# Fitting a minibinder to a WXG100 protein

How can a small protein cover a long strip of greasy helical surface while accommodating the charged side chains along its edge? That is the problem posed by this WXG100 family type VII secretion target from Actinomycetes.

Target sequence: MADGQFDIKPWELQGEGREFESISNDFARASMALSSGLEALGEPWGDDQIGEYFGTVYTGARDGIIESMDHLSEQIGKIGDGLQQMADAVSRTDEQLSAGLDQVY

Starting binder, 83 residues: LKELRELMDIAADELEKLKYAAKALIPFVEIMIDKGKKKSDKGAKEVAKKIKSAISILSDIINIAEDAIKLIKRIAKLLKKFD

Co-folded model of the target and the binder:
């Protein structure tokens, strides 16, 4: 039987939670890769006044992106945790209903 | 719950900004290629490899952000059934 006949299945919430966790890990890895990759470039723009200005703007943008990815990794992880908690709650409700019906029927 | 919805809204906004920022940073990395070429022919291949890697990483970040936004929108639609 295909799912999606007006019911939300716990495993759908669990699967979506795992997808968020995977994305959280991807951002954490991307943050480290970007930091390492851009540090390896060094300062190819030189140390004249124009190069120093460019380097300052570039470094600010670089650091801002890395901070954003680290923050997103944490927030997306929290979303995944929330979906897992919802899946657990739905599962407990379904078990309680099934047990009650089995007692009567 | 409402708290989860609020986290998803904040994350979606931040993901859009990250995507925009990553796209904007690519031209800055391309300028570094031009300056690197002028600075030394000796290291030009090494610099080009490192810059290509950085652009590839920025492109990956954009794709991850796009995938995350799509997932958030799908879940937001699903969670409306819990209202």
């Amino acid at each position: 039987m295909a799912d999606g006949q007006f019911d939300i299945k716990p495993w759908e919430l669990q699967g979506e939670g795992r997808e968020f966790e995977s994305i959280s890990n991807d951002f954490a890895r991307a943050s480290m890769a970007l930091s390492s990759g851009l540090e390896a470039l060094g300062e190819p723009w030189g140390d004249d006044q124009i190069g120093e200005y460019f380097g300052t703007v570039y470094t600010g943008a670089r650091d801002g992106i890395i901070e954003s990815m680290d923050h997103l990794s944490e927030q997306i992880g929290k979303i995944g945790d929330g979906l897992q908690q919802m899946a657990d709650a739905v599962s407990r409700t379904d078990e309680q209903l099934s047990a009650g019906l089995d007692q009567v029927y | 719950l409402k708290e989860l919805r609020e986290l998803m809204d904040i994350a979606a906004d931040e993901l859009e900004k990250l995507k925009y920022a990553a796209k904007a940073l690519i031209p800055f990395v391309e300028i570094m290629i031009d300056k690197g070429k002028k600075k030394s022919d000796k290291g030009a291949k090494e610099v080009a490899k490192k810059i290509k890697s950085a652009i590839s990483i920025l492109s990956d970040i954009i794709n991850i952000a796009e995938d995350a936004i799509k997932l958030i929108k799908r879940i937001a639609k699903l969670l409306k059934k819990f209202d």

All structures and effects described here are a model's predictions, plausible but untested by experiment. Each mutant is compared with its parent, the best design so far, and mutations always refer to the binder.

## 1. L18I

Q: Leu18, on the binder's first helix, nestles against target Phe27, Ile65, Met69 and Leu72. With L18I, does the binder become less sticky?

A: Yes, it is predicted to be less sticky. Ile18 gains target Ser68 but loses Phe27 and Ile65, suggesting that branching near the backbone fits poorly here.

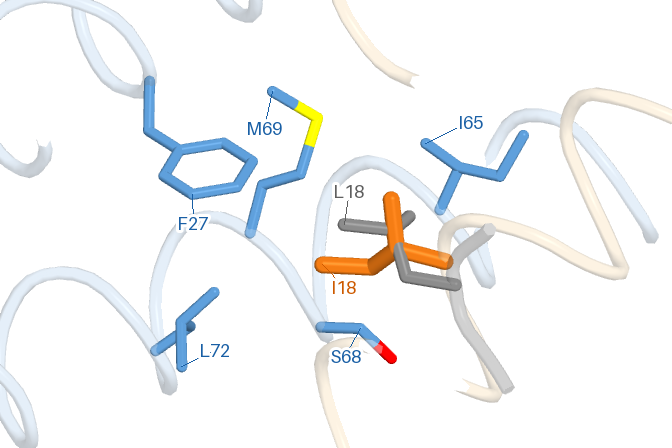
L18I beside target Phe27, Ile65, Ser68, Met69 and Leu72, with the old side chain gray, the new one orange and target residues blue. These views use one predicted model apiece and draw its polar contacts as dashes; only those that persist from model to model count as bonds in the text.

## 2. L18Y+K35V

Q: Binder Leu18 occupies that hydrophobic patch, while Lys35 leans on target Trp45. Is L18Y+K35V likely to harm binding?

A: Yes, it is predicted to be very harmful. No reliable bound arrangement emerges. Tyrosine may overcrowd the patch, but the two mutations cannot be judged separately.

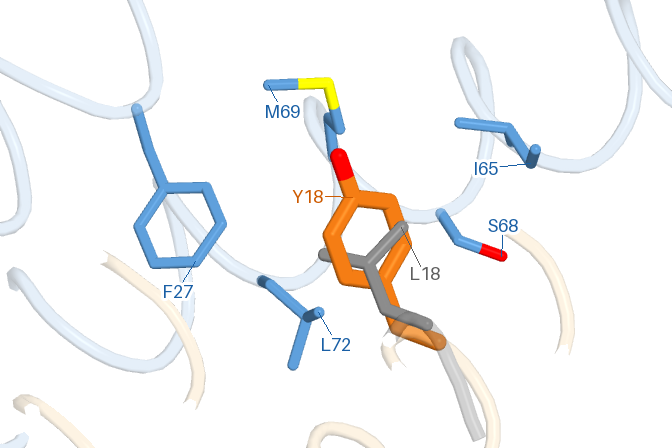
L18Y with target Phe27, Ile65, Ser68, Met69 and Leu72.

## 3. K35Y

Q: Could K35Y, replacing only the lysine against target Trp45, weaken the interaction?

A: Unlikely; predicted binding stays similar, and the parent is kept. Tyr35 hydrogen-bonds to target Asp48 and touches Ile50 and Phe54. Binder Met32 meanwhile loses target Leu41 and Pro44, perhaps cancelling the gain.

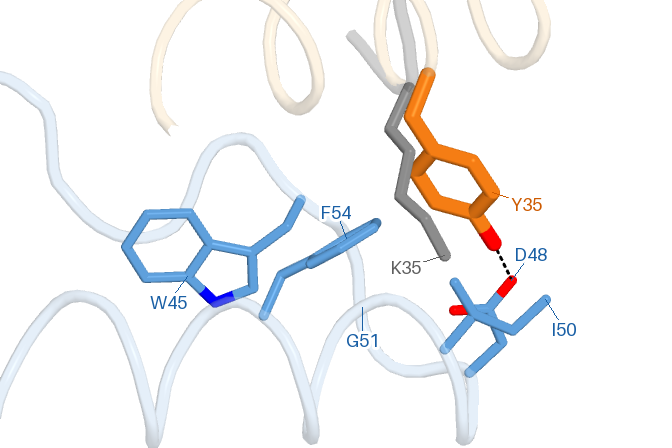
K35Y, with the old binder overlaid on the new pose, near target Trp45, Asp48, Ile50, Gly51 and Phe54.

## 4. F28I+F82N

Q: Binder Phe28 covers target Phe54, Val57 and Tyr58, while Phe82, ending the second helix, meets target Ile8, Met86 and Val90. Does F28I+F82N help or hurt?

A: Neither, in the model, so the parent stays. Ile28 retains only target Tyr58. Asn82 hydrogen-bonds to the backbone of target Gln5 and Phe6, which may offset lost packing.

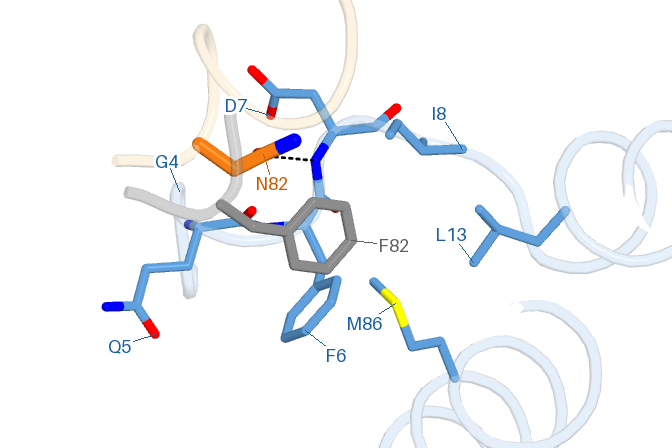
F82N with target Gly4, Gln5, Phe6, Asp7, Ile8, Leu13 and Met86.

## 5. L25F

Q: Leu25, in the binder's first helix, touches target Tyr58 and Ile65. Does L25F make the binder less sticky?

A: No, it is predicted to become stickier, and this mutant becomes the parent. Phe25 keeps both partners and adds target Leu38, Ala61 and Arg62. The larger ring probably fills space that leucine leaves empty.

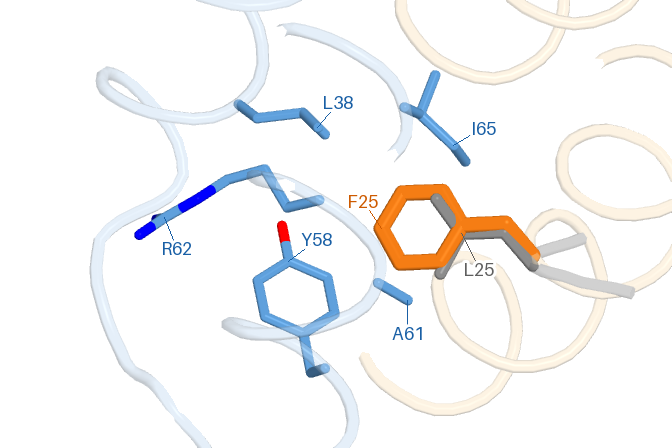
L25F among target Leu38, Tyr58, Ala61, Arg62 and Ile65.

## 6. K50Q

Q: Lys50, on the binder's second helix, lies against target Ala40 and Leu41. Is K50Q likely to be harmful?

A: No, it is computed to be neutral and is not kept. Glutamine touches the same pair, so the positive charge seems dispensable.

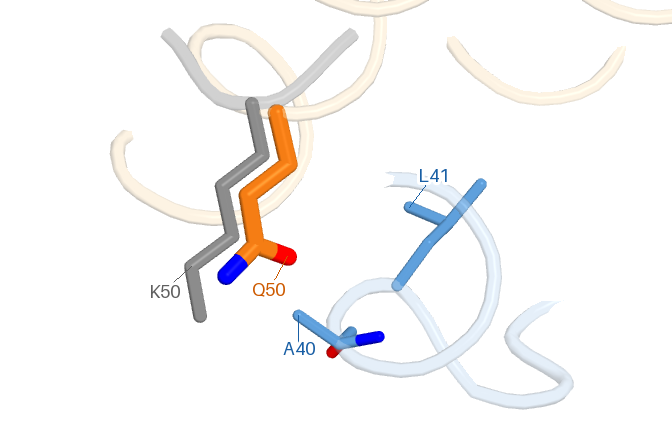
K50Q beside target Ala40 and Leu41.

## 7. L18H+F25N

Q: Binder Leu18 and Phe25 both contact target Ile65 and its hydrophobic surroundings. Could L18H+F25N weaken the interaction?

A: Yes, predicted binding weakens greatly, and the model cannot place the binder with confidence. Burying polar groups without hydrogen-bond partners is costly, a plausible cause, although neither mutation is tested alone.

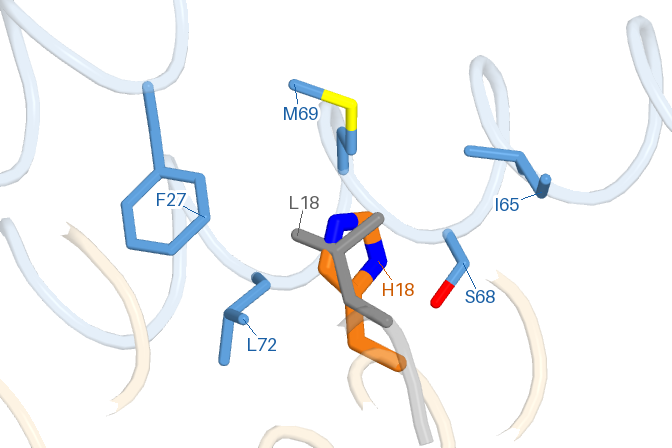
L18H with target Phe27, Ile65, Ser68, Met69 and Leu72.

## 8. I51A+S53R

Q: In the binder's second helix, Ile51 touches target Leu41, while Ser53 has no lasting partner on the target. Does I51A+S53R help or hurt?

A: It helps predicted binding, and both mutations join the parent. Ala51 still touches target Leu41, and Arg53 makes no consistent contact. The contacts do not explain the gain or show which mutation supplies it.

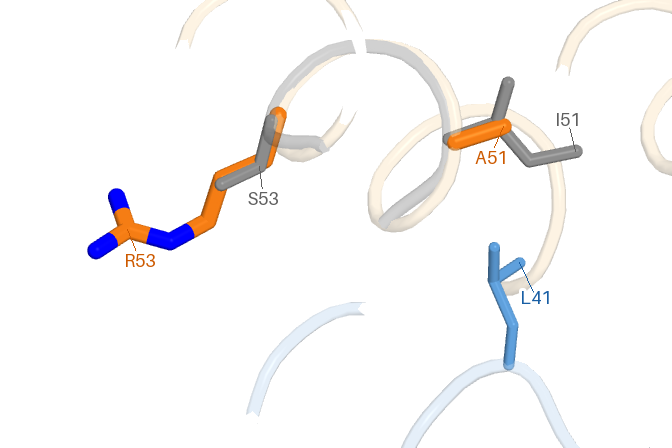
I51A+S53R with target Leu41.

## 9. F28L

Q: Binder Phe28 rests on target Phe54, Val57 and Tyr58. With F28L, does the binder lose stickiness?

A: No, it is modelled as about equally sticky, and Phe28 stays. Leucine gives up target Val57 but holds both aromatic neighbours, so a ring appears unnecessary here.

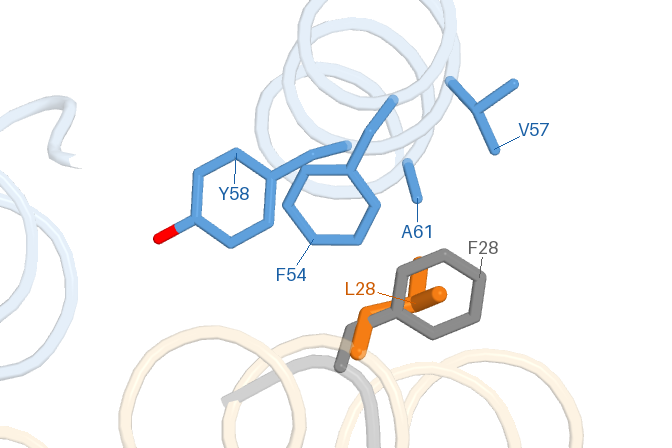
F28L near target Phe54, Val57, Tyr58 and Ala61.

## 10. F28K+L71E

Q: Binder Phe28 sits on that same patch, and Leu71, on the second helix, meets target Glu19, Phe20 and Ile23. Is F28K+L71E likely to harm binding?

A: No, the prediction is neutral, leaving the parent unchanged. Lys28 touches target Phe54 and Val57. Glu71 keeps target Phe20 and Ile23 but sits near the like-charged Glu16 and Glu19, and binder Arg74 loses its salt bridge to target Glu19. The carbon stems of the new side chains may preserve enough packing.

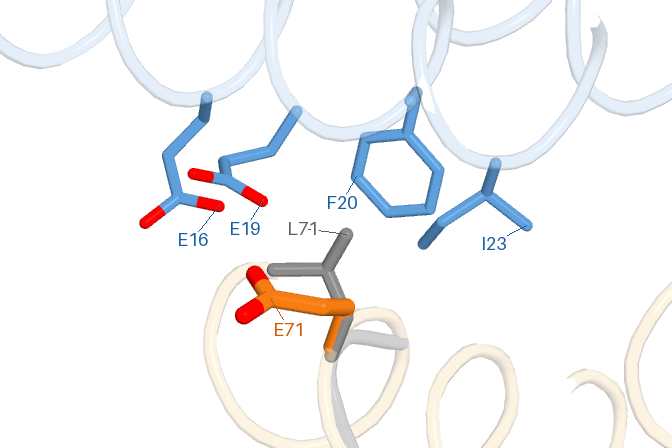
L71E with target Glu16, Glu19, Phe20 and Ile23.

## 11. L18V+K81N

Q: Binder Leu18 reaches target Phe27, Ile65, Met69 and Leu72, whereas Lys81 has no regular contact. Could L18V+K81N weaken the interaction?

A: Yes, weaker binding is expected. Val18 reaches only target Ser68 and Leu72, and Asn81 just grazes target Phe6. The resemblance to L18I points to the short, branched valine, without proving it responsible.

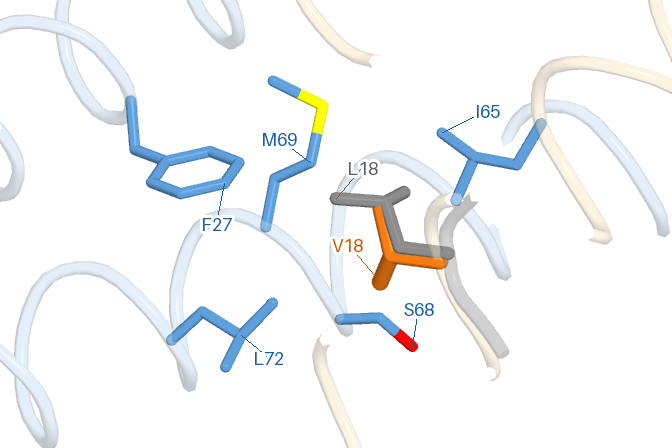
L18V with target Phe27, Ile65, Ser68, Met69 and Leu72.

## 12. F28Y

Q: F28Y adds a hydroxyl to the ring lying against target Phe54, Val57 and Tyr58. Does it help or hurt?

A: Neither, by prediction, and it is not adopted. Tyr28 keeps target Phe54 and Val57 but loses Tyr58, again suggesting a forgiving position.

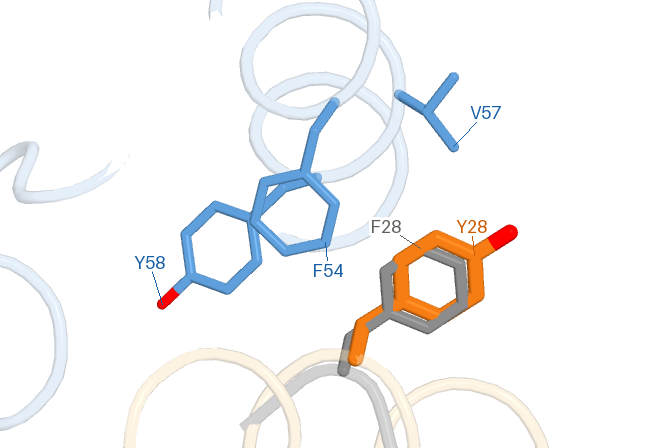
F28Y beside target Phe54, Val57 and Tyr58.

## 13. L71I

Q: Binder Leu71 contacts target Glu19, Phe20 and Ile23. Is the L71I mutant less sticky?

A: Yes, less sticky in the model. Ile71 keeps the same partners, so its own contacts offer no explanation. Among other shifts, binder Ala68 loses target Ile23; isoleucine's branching may alter how the helix sits.

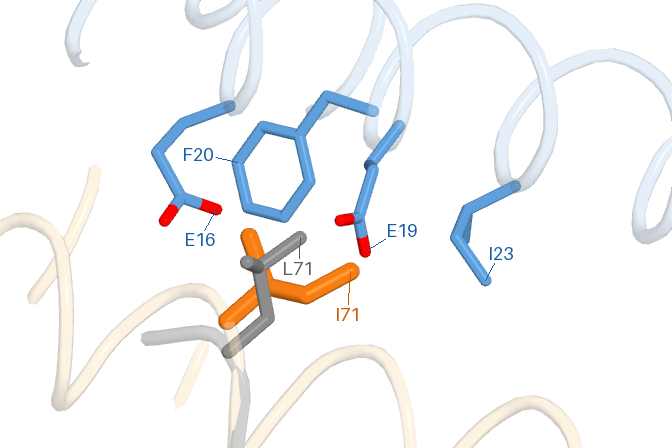
L71I with target Glu16, Glu19, Phe20 and Ile23.

## 14. A68F+L71Y

Q: Binder Ala68 touches target Ile23, which Leu71 also meets along with Glu19 and Phe20. Is A68F+L71Y likely to be harmful?

A: Yes, predicted binding suffers severely. Phe68 reaches target Phe20, Ile23, Phe27 and Ile76, and Tyr71 hydrogen-bonds to target Glu16, yet binder Leu18 loses target Ile65. Together the rings may wedge the helices out of their best fit.

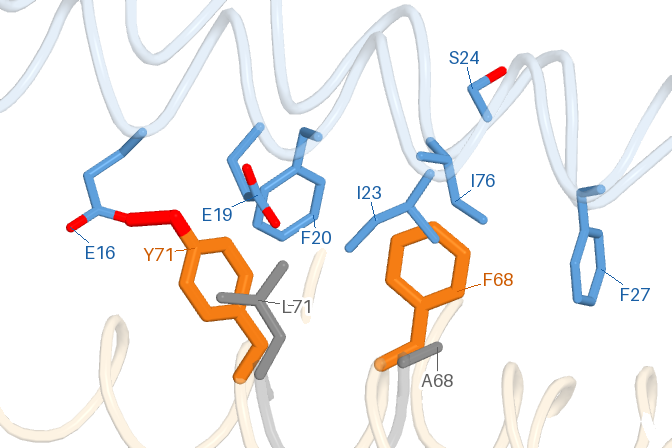
A68F+L71Y among target Glu16, Glu19, Phe20, Ile23, Ser24, Phe27 and Ile76.

## 15. I75S

Q: Ile75, on the binder's second helix, presses against target Glu16, Phe20 and Leu83. Could I75S weaken the interaction?

A: Unlikely; it is predicted to strengthen it, and the mutation is carried forward. Ser75 keeps target Phe20 and hydrogen-bonds to Glu16, while binder Leu79 picks up target Leu83. A hydroxyl probably suits the neighbouring carboxylate better than a hydrocarbon does.

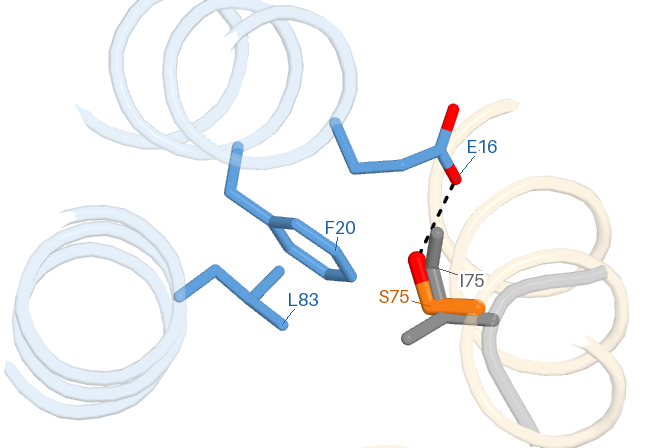
I75S beside target Glu16, Phe20 and Leu83.

## 16. A54Y

Q: Ala54, on the binder's second helix, only brushes target Leu34 and Leu38. Does A54Y help or hurt?

A: It hurts predicted binding. Tyr54 contacts target Leu34, Gly37 and Leu38 and hydrogen-bonds to the Leu34 backbone. However, binder Phe25 loses target Leu38, so the two rings may compete for space.

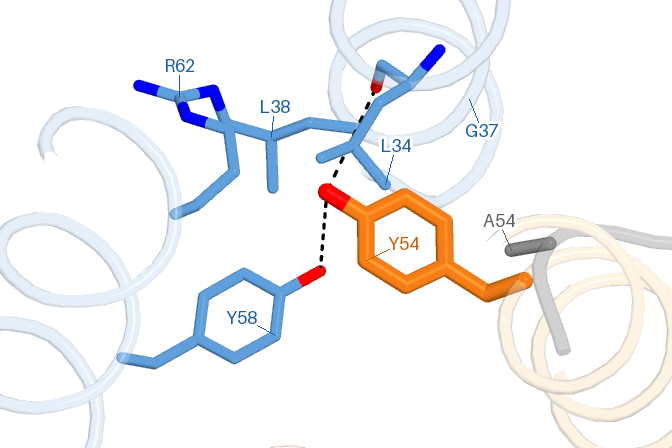
A54Y with target Leu34, Gly37, Leu38, Tyr58 and Arg62.

## 17. L71A

Q: L71A trims the leucine touching target Glu19, Phe20 and Ile23. Does the binder become less sticky?

A: No, its computed stickiness is about equal, and the parent stays. Ala71 retains only target Phe20, while binder Arg74 gains packing against target Glu16. Leucine's bulk apparently contributes little here.

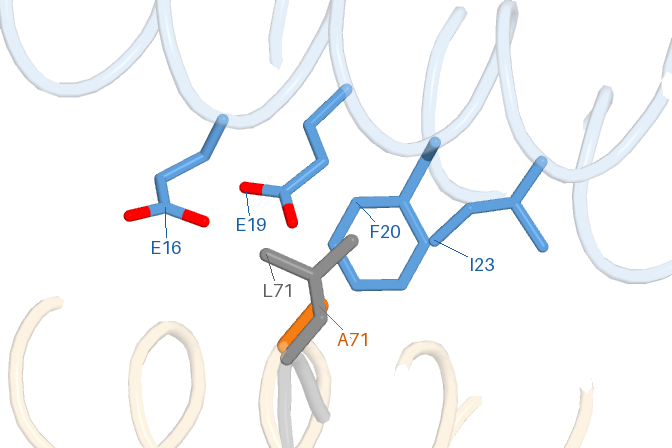
L71A with target Glu16, Glu19, Phe20 and Ile23.

## What this target wants

The best design carries L25F+I51A+S53R+I75S and is predicted to bind far better than the starting binder.

Final sequence: LKELRELMDIAADELEKLKYAAKAFIPFVEIMIDKGKKKSDKGAKEVAKKAKRAISILSDIINIAEDAIKLIKRSAKLLKKFD

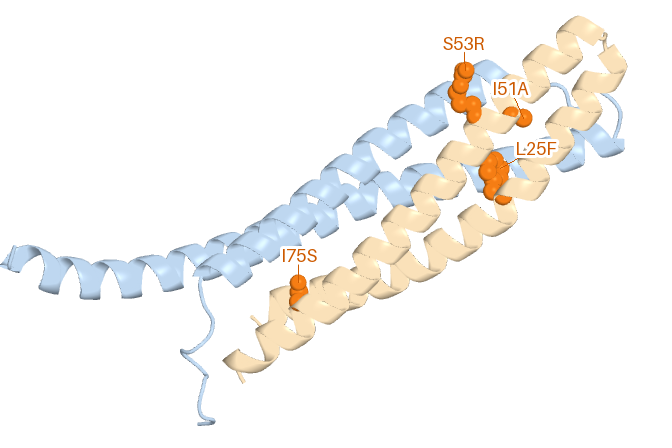
The final complex, with the target pale blue, the binder pale orange and side chains that differ from the start as orange spheres.

The predictions favor a hydrophobic face spread over two binder helices. On the first, position 18 suits leucine, which reaches target Phe27 and Ile65, and position 25 suits phenylalanine, which spans from target Leu38 to Ile65. Binder Leu15, Met32, Ile61 and Ile64 extend this face, though no mutant tests them.

Beside the target's acidic Glu16, the model prefers a small hydrogen-bond donor, serine, at binder position 75, next to the salt bridges of Arg74. It also favors binder Ala51 and Arg53 as a pair, for unclear reasons. Positions 28, 35 and 50 tolerate change, and position 71 accepts alanine.

The predictions argue against isoleucine at 18 or 71 and tyrosine at 54. Paired mutations also warn against smaller, aromatic or polar replacements at 18, a polar residue at 25, and rings at both 68 and 71. Extra contacts seem to pay only when the existing packing survives.